# Minibinder mutations against 6-carboxy-5,6,7,8-tetrahydropterin synthase

A loop histidine, touched by four residues of the starting binder, marked this site on the 6-carboxy-5,6,7,8-tetrahydropterin synthase of Belnapia. The structures and effects on binding described here were all computed, not measured.

Target: MMTIWAECTVSAAHRFADYDMHGHTYIVRVSIREAEDGFLNAETFRDELLRIRRGVDHRCLNDVLETPTMEELARWFARELRKERYDVTEVQISRPEGLGCRLVLAG

Starting minibinder (94 residues): MRLKFTKKEKKEVEKKFKESKEEIKRQLENDELTDGELVALVHLLYHYYYIFLSKEKQKIFDEAYELNREIPDGEATDEEVNKIKRLLLEAVSN

The two are predicted to dock like this:
Amino acid sequence: MMTIWAECTVSAAHRFADYDMHGHTYIVRVSIREAEDGFLNAETFRDELLRIRRGVDHRCLNDVLETPTMEELARWFARELRKERYDVTEVQISRPEGLGCRLVLAG
Amino acid sequence: MRLKFTKKEKKEVEKKFKESKEEIKRQLENDELTDGELVALVHLLYHYYYIFLSKEKQKIFDEAYELNREIPDGEATDEEVNKIKRLLLEAVSN
């Protein structure tokens, strides 16, 4: 089984408390499974990832997500790419400060 | 959509704006903001401080907000980022 991945950045704001606003640049990596008999172009996948990220990039995550966390951001990417029929196997969110999360999806 | 405040909350937010204004201006002038921090500043103003700007300053902020929404990360030029910073600085200045 072959998986491929693409990566993008998201610069977004969030708040966990009233009267507060923080912002980070996230590195988002999404891995997808290649179809059994299909060709999957990594450049095409990356272009779709960049289009999808517009829903969160330069936004306040509180306006998009139920909870503005890296875990929910990862789930959001998985859901949006699955709407486009991608077989998502993993979403990794990281920050340059040396922390992140990894969502692993069963096939 | 901007947050809405009770009368008590509005007084608290206005106080926080007055206390924060000079630090906001310093951050914009010193060009030490990361991309994420700049986005945070845009949304801080949008959600909390917008209503305390004059109508003239609100129009200036609105331009910065739209520019920020329309520039994908990694595709913004230095000129576009600097324009957002200048508009934000003008919007919060007396």
């Amino acid at each position: 089984m072959m998986t491929i991945w693409a990566e993008c950045t998201v610069s977004a704001a969030h708040r966990f408390a009233d009267y507060d606003m923080h912002g980070h640049t996230y590195i988002v990596r999404v891995s997808i499974r290649e179809a059994e008999d299909g060709f999957l172009n990594a450049e095409t996948f990356r272009d779709e990832l960049l289009r999808i990220r517009r829903g969160v990039d330069h936004r306040c995550l509180n306006d998009v997500l139920e909870t503005p966390t890296m875990e929910e951001l990862a789930r959001w990417f998985a859901r949006e790419l699955r709407k486009e029929r991608y077989d998502v196997t993993e979403v990794q969110i990281s920050r340059p400060e040396g922390l992140g999360c990894r969502l692993v999806l069963a096939g | 959509m901007r947050l809405k405040f009770t009368k008590k909350e509005k007084k608290e937010v206005e106080k926080k704006f007055k206390e924060s204004k000079e630090e906001i201006k310093r951050q914009l002038e010193n060009d030490e903001l990361t991309d994420g921090e700049l986005v945070a500043l845009v949304h801080l103003l949008y959600h909390y401080y917008y209503i305390f700007l004059s109508k003239e300053k609100q129009k200036i902020f609105d331009e910065a907000y739209e520019l920020n929404r329309e520039i994908p990360d990694g595709e913004a030029t230095d000129e576009e980022v600097n324009k957002i910073k200048r508009l934000l600085l003008e919007a919060v200045s007396n």

Each mutant was built on, and compared with, the best design so far, called the reference. All mutations were in the binder.

## D73S

Loop residue D73 hydrogen-bonded to target T9 and S11 but lay near the target's acidic D57. The mutant was predicted to bind more tightly than the start and became the reference. Serine hydrogen-bonded to target S11, D57 and H58, and probably helped by removing charge repulsion.

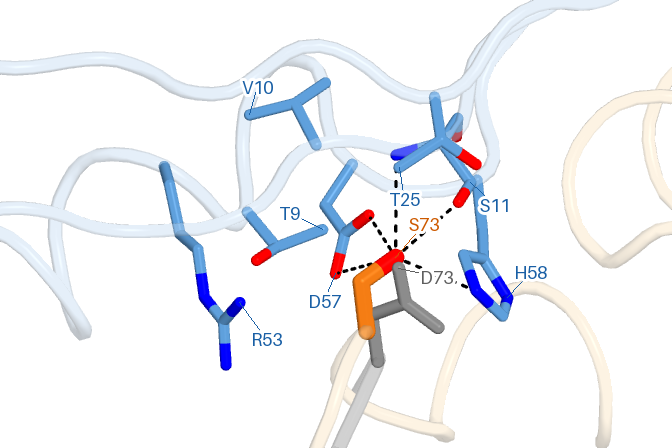
D73S (old side chain gray, new orange) among target T9, S11, D57 and H58 (blue). Here and below, any dashes link polar atoms that lie close in one sampled model; the description keeps to bonds found in a majority of the models.

## R69Q

R69, in helix 3, rested against another arginine, target R59. In predicted binding, R69Q versus the reference was a tie, so R69 stayed. Glutamine only grazed the target, perhaps trading lost packing for reduced repulsion.

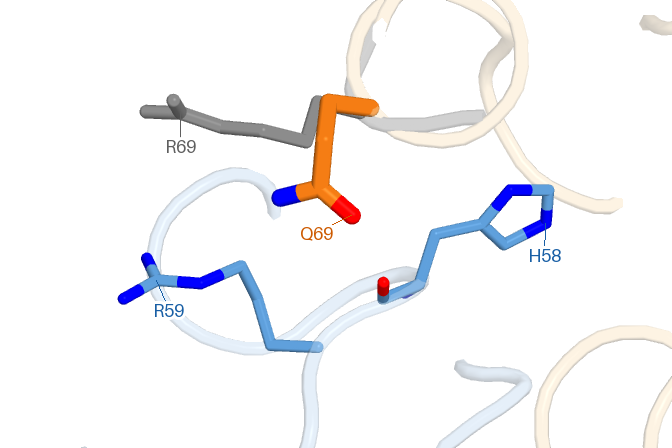
R69Q beside target H58 and R59.

## Y48Q

Y48, in helix 2, lay against target R15 and Y19 and hydrogen-bonded to the latter's backbone. Y48Q made a poorer predicted binder and was dropped. Glutamine still touched target Y19 but lost the other contacts, suggesting that this loop suited a broad aromatic side chain.

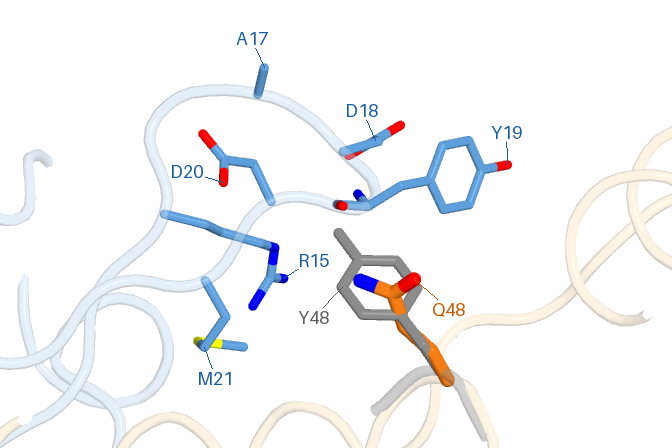
Y48Q near target R15, Y19 and M21.

## V13I, Y48A and N68S

V13 (helix 1) and Y48 both touched target Y19, while N68 (helix 3) hydrogen-bonded to the loop histidine, target H58. The mutant was predicted to bind far less tightly and was discarded. It could not be placed reliably on the target, so the cause remained unclear, though weakening two anchors at once was plausible.

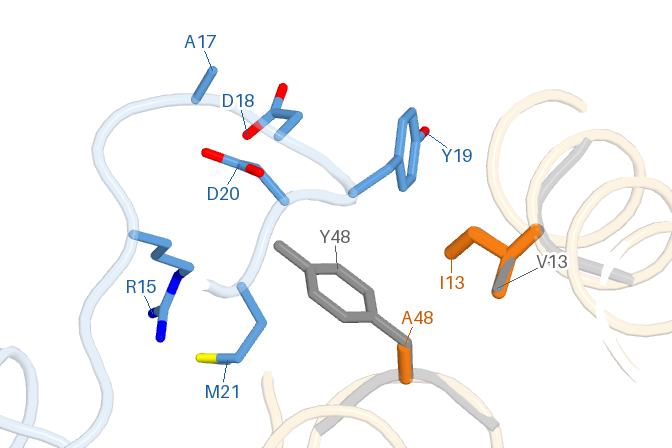
Y48A and V13I laid onto the reference pose, near target R15 and Y19.

## I71S

Loop residue I71 met target H58 through packing and a backbone hydrogen bond. The computed comparison ended level, and I71 stayed. Serine kept only the backbone bond, implying that the packing added little.

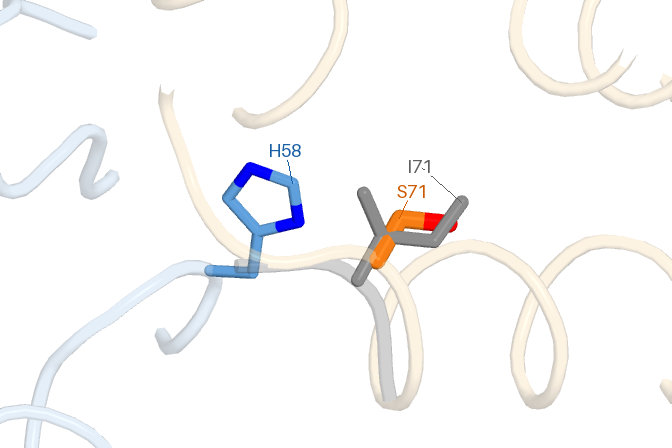
I71S beside target H58.

## A40V

A40, in helix 2, sat against target M21 and H22. Relative to the reference, A40V weakened predicted binding and was not kept. Valine also reached target G23, but binder L44 lost target M21 and binder N68 lost hydrogen bonds to target H58. Branching so near the backbone may have nudged the binder out of place.

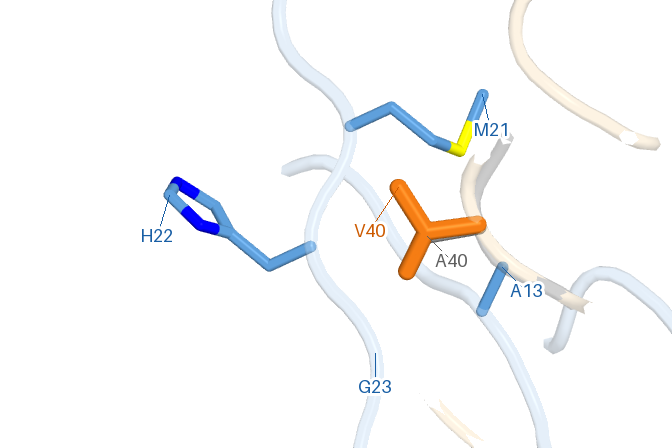
A40V against target M21, H22 and G23.

## L3A, S73Y and E75R

Of these loop residues, L3 touched target R15, S73 hydrogen-bonded around target S11 and D57, and E75 formed a salt bridge with target R53. The mutant was predicted to bind about as tightly as the reference and was not adopted. A3 lost contact, R75 only brushed target R53, and Y73 lay against target R51 and R54. New packing may have offset the losses, and position 73 remained uncharged.

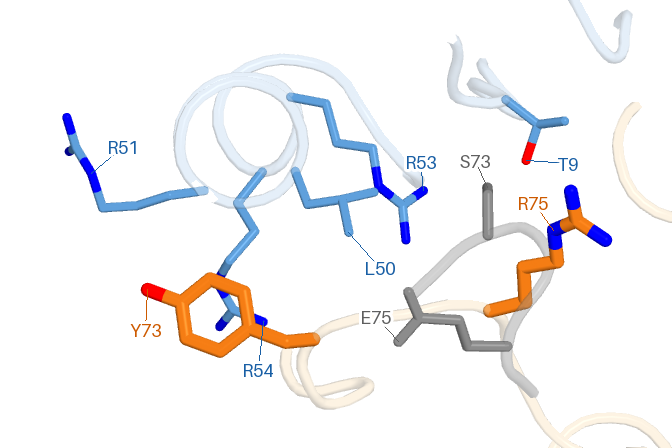
S73Y and E75R near target R51, R53 and R54, with the old binder laid onto the new pose.

## R69N

R69 still leaned on the like-charged target R59. Neither R69N nor the reference had a predicted advantage, so arginine remained. Asparagine touched and hydrogen-bonded to target R59, but the tie, like glutamine's, suggested a tolerant position.

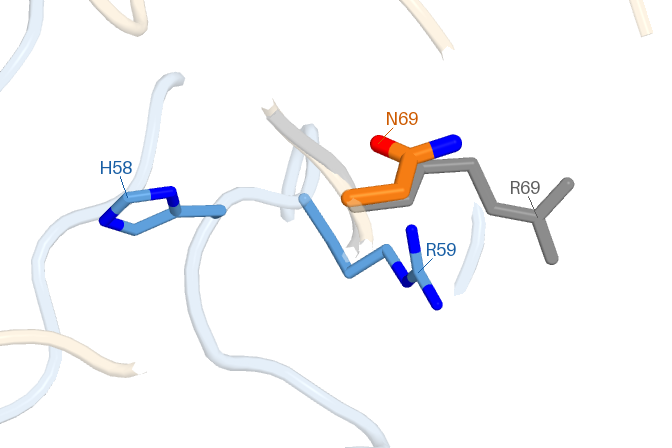
R69N beside target H58 and R59.

## D35E, G36A and A40L

In helix 2, D35 and G36 skimmed the target strands around S11 and T25, while A40 touched target M21 and H22. Together the mutations made a better predicted binder, which became the reference. E35 reached target S11 and hydrogen-bonded to H58, A36 met target H24, and L40 kept alanine's partners. The larger side chains probably closed gaps, though none could be credited alone.

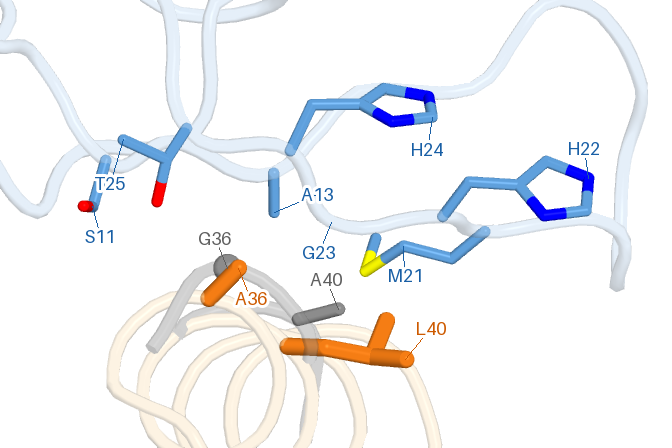
A40L and G36A facing target M21, H22 and H24.

## E12K

E12, in helix 1, had no stable target contact in this reference. The mutant was predicted to bind about equally tightly, and E12 stayed. Lysine found no partner either, which likely explained why reversing the charge mattered little.

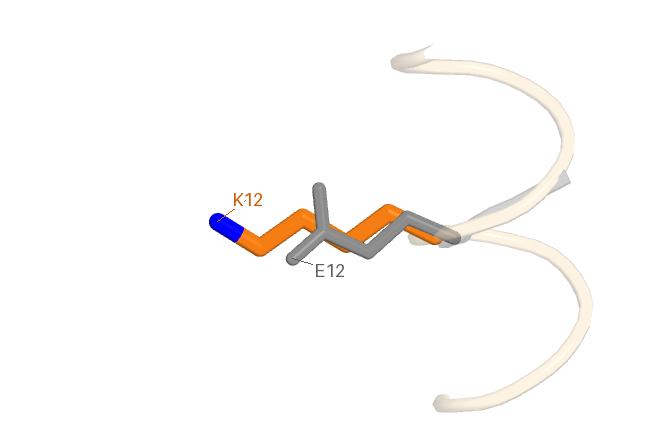
E12K, with no target residue close enough to draw.

## F5Y, E35P and L44R

Loop residue F5 grazed target Y19. In helix 2, E35 hydrogen-bonded to target H58 and L44 brushed target M21. The reference held a large predicted advantage and was retained. Y5 remained peripheral, P35 lost target H58, and R44 bonded to the backbone of target M21, while binder H47 lost its bond to target D63. Proline's short reach or arginine's bulk and charge could have been responsible.

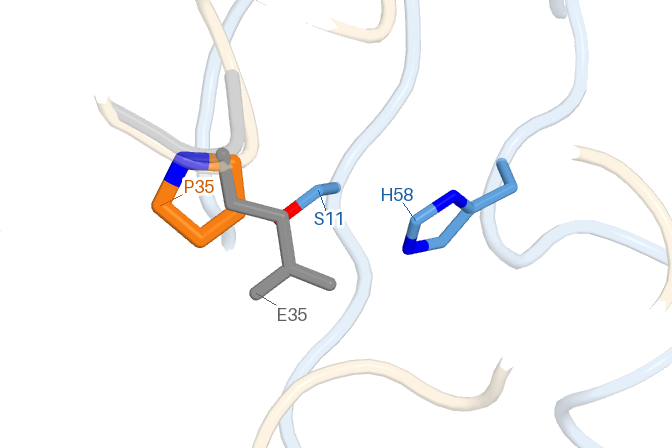
E35P near target S11 and H58.

## L40S, N68G and E75Y

L40 touched target M21 and H22, N68 held target H58, and E75 paired with target R53. These mutations made a far poorer predicted binder and were dropped. S40 bonded to the backbone of target G23 but lost M21, G68 kept only its backbone bond, and Y75 replaced the salt bridge with packing. The losses probably added up.

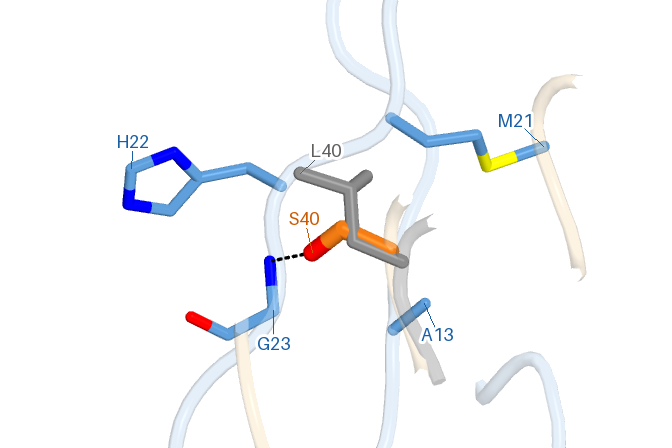
L40S near target M21, H22 and G23.

## L40R

L40 lay against target M21 and H22 without hydrogen bonding. The mutant was predicted to bind more tightly and became the reference. Arginine kept both contacts and bonded to the backbone of target M21, while binder Y48 gained a bond to the backbone of target D20. A long, slender side chain with a donor tip apparently supplied both packing and polar contact.

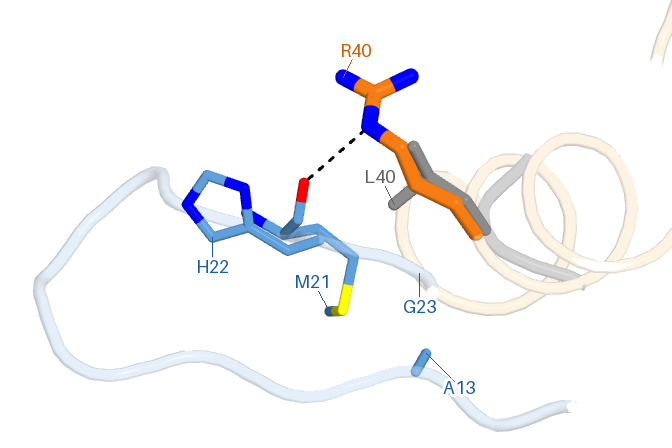
L40R against target M21 and H22.

## V39I

V39, in helix 2, nestled against target S11, A12 and H58. The predicted advantage went to the reference, and valine stayed. Isoleucine touched the same residues, but binder S73 lost its hydrogen bonds to target T9 while gaining one to D57. The extra carbon may have disturbed a snug fit.

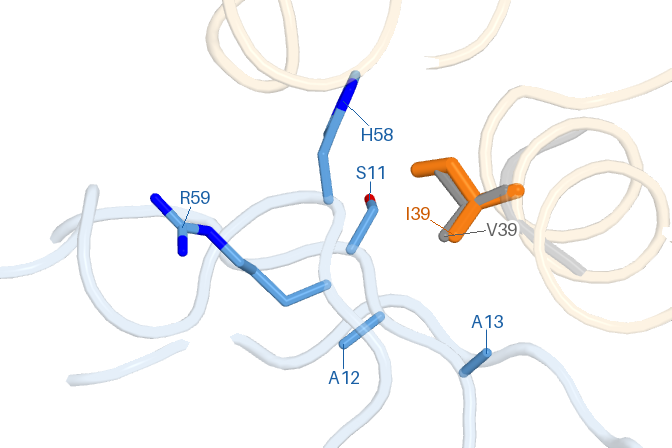
V39I among target S11, A12 and H58.

## L3K

L3, in the N-terminal loop, touched target R15. L3K made a roughly equivalent predicted binder and was not carried forward. Lysine instead formed a salt bridge with target D18, perhaps worth no more than the packing it replaced.

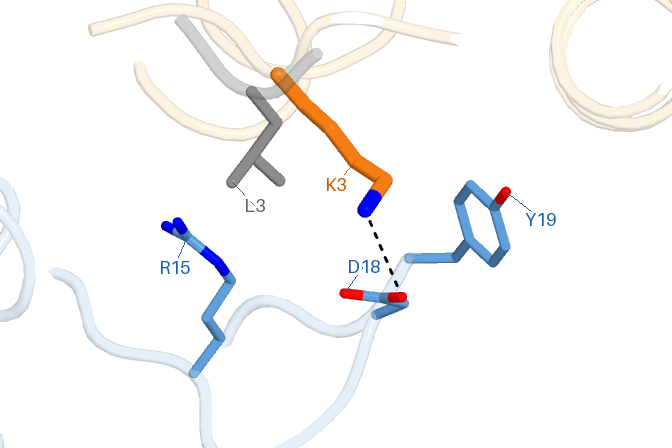
L3K near target R15, D18 and Y19.

## P72V

Loop residue P72 made only glancing contact with target R53, D57 and H58. The mutant was predicted to bind far less tightly and was discarded. No reliable pose emerged, and proline's contacts did not explain the drop. Its rigid ring may have shaped the loop that presented binder S73.

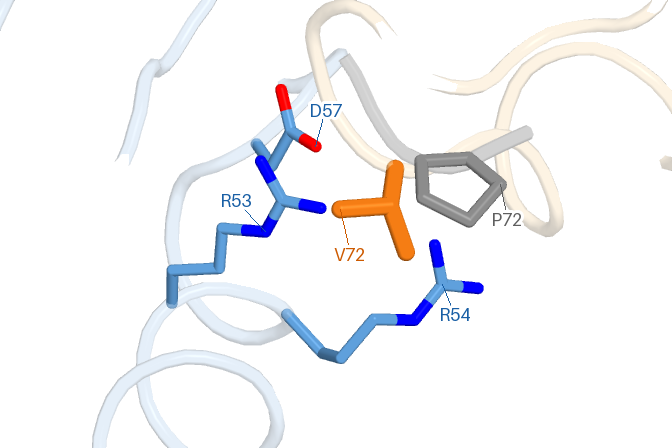
P72V laid onto the reference pose, near target R53, R54 and D57.

## E12M, L44I and N68Y

In this reference, E12 hydrogen-bonded to target Y19, L44 touched target M21, and N68 hydrogen-bonded to target H58. Computed binding favored the reference, which stayed. All three replacements still touched those partners, but the side-chain hydrogen bonds at 12 and 68 disappeared, as did the bond from binder E35 to target H58. Weaker bonding around that histidine was a plausible cause, though no mutation was isolated.

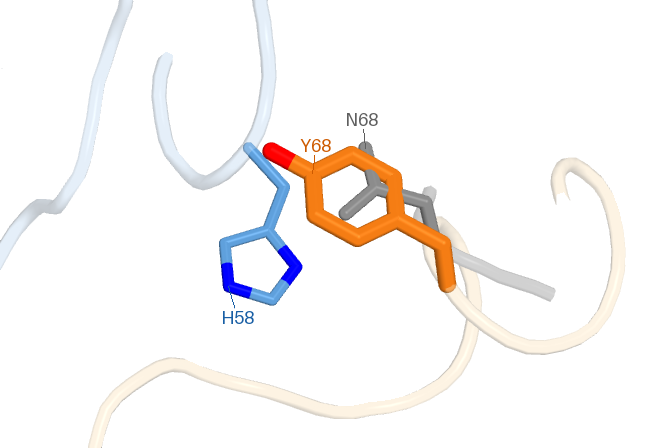
N68Y beside target H58.

## The design with D35E, G36A, A40R and D73S

The best design overall was the L40R mutant, predicted to bind far better than the start, with a confidently modelled interface.

Final sequence: MRLKFTKKEKKEVEKKFKESKEEIKRQLENDELTEAELVRLVHLLYHYYYIFLSKEKQKIFDEAYELNREIPSGEATDEEVNKIKRLLLEAVSN

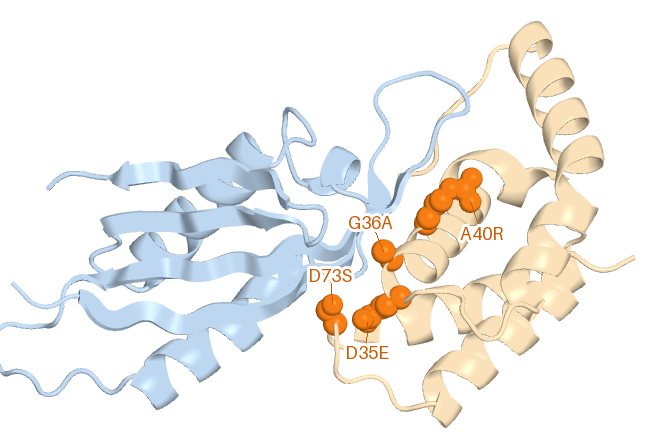
The final complex, with the target pale blue, the binder pale orange and side chains that differ from the start as orange spheres.

## What the predictions favored

Along binder helix 2, the predictions favored valine at 39, a long hydrogen-bond donor at 40 facing target M21, and tyrosine at 48 against target Y19. E35 and A36 were favored only as part of a group. Binder H43 and H47, never varied, hydrogen-bonded to target H58 and D63, respectively.

Around target D57 and H58, the preferred binder had proline at 72 and an uncharged residue such as serine at 73. N68 also appeared worth keeping, although it was only ever replaced alongside other mutations. Positions 3, 12, 69 and 71 tolerated the single substitutions tried.

The predictions argued against an acid at 73, valine at 40, extra bulk at 39, and loss of the ring at 48 or 72.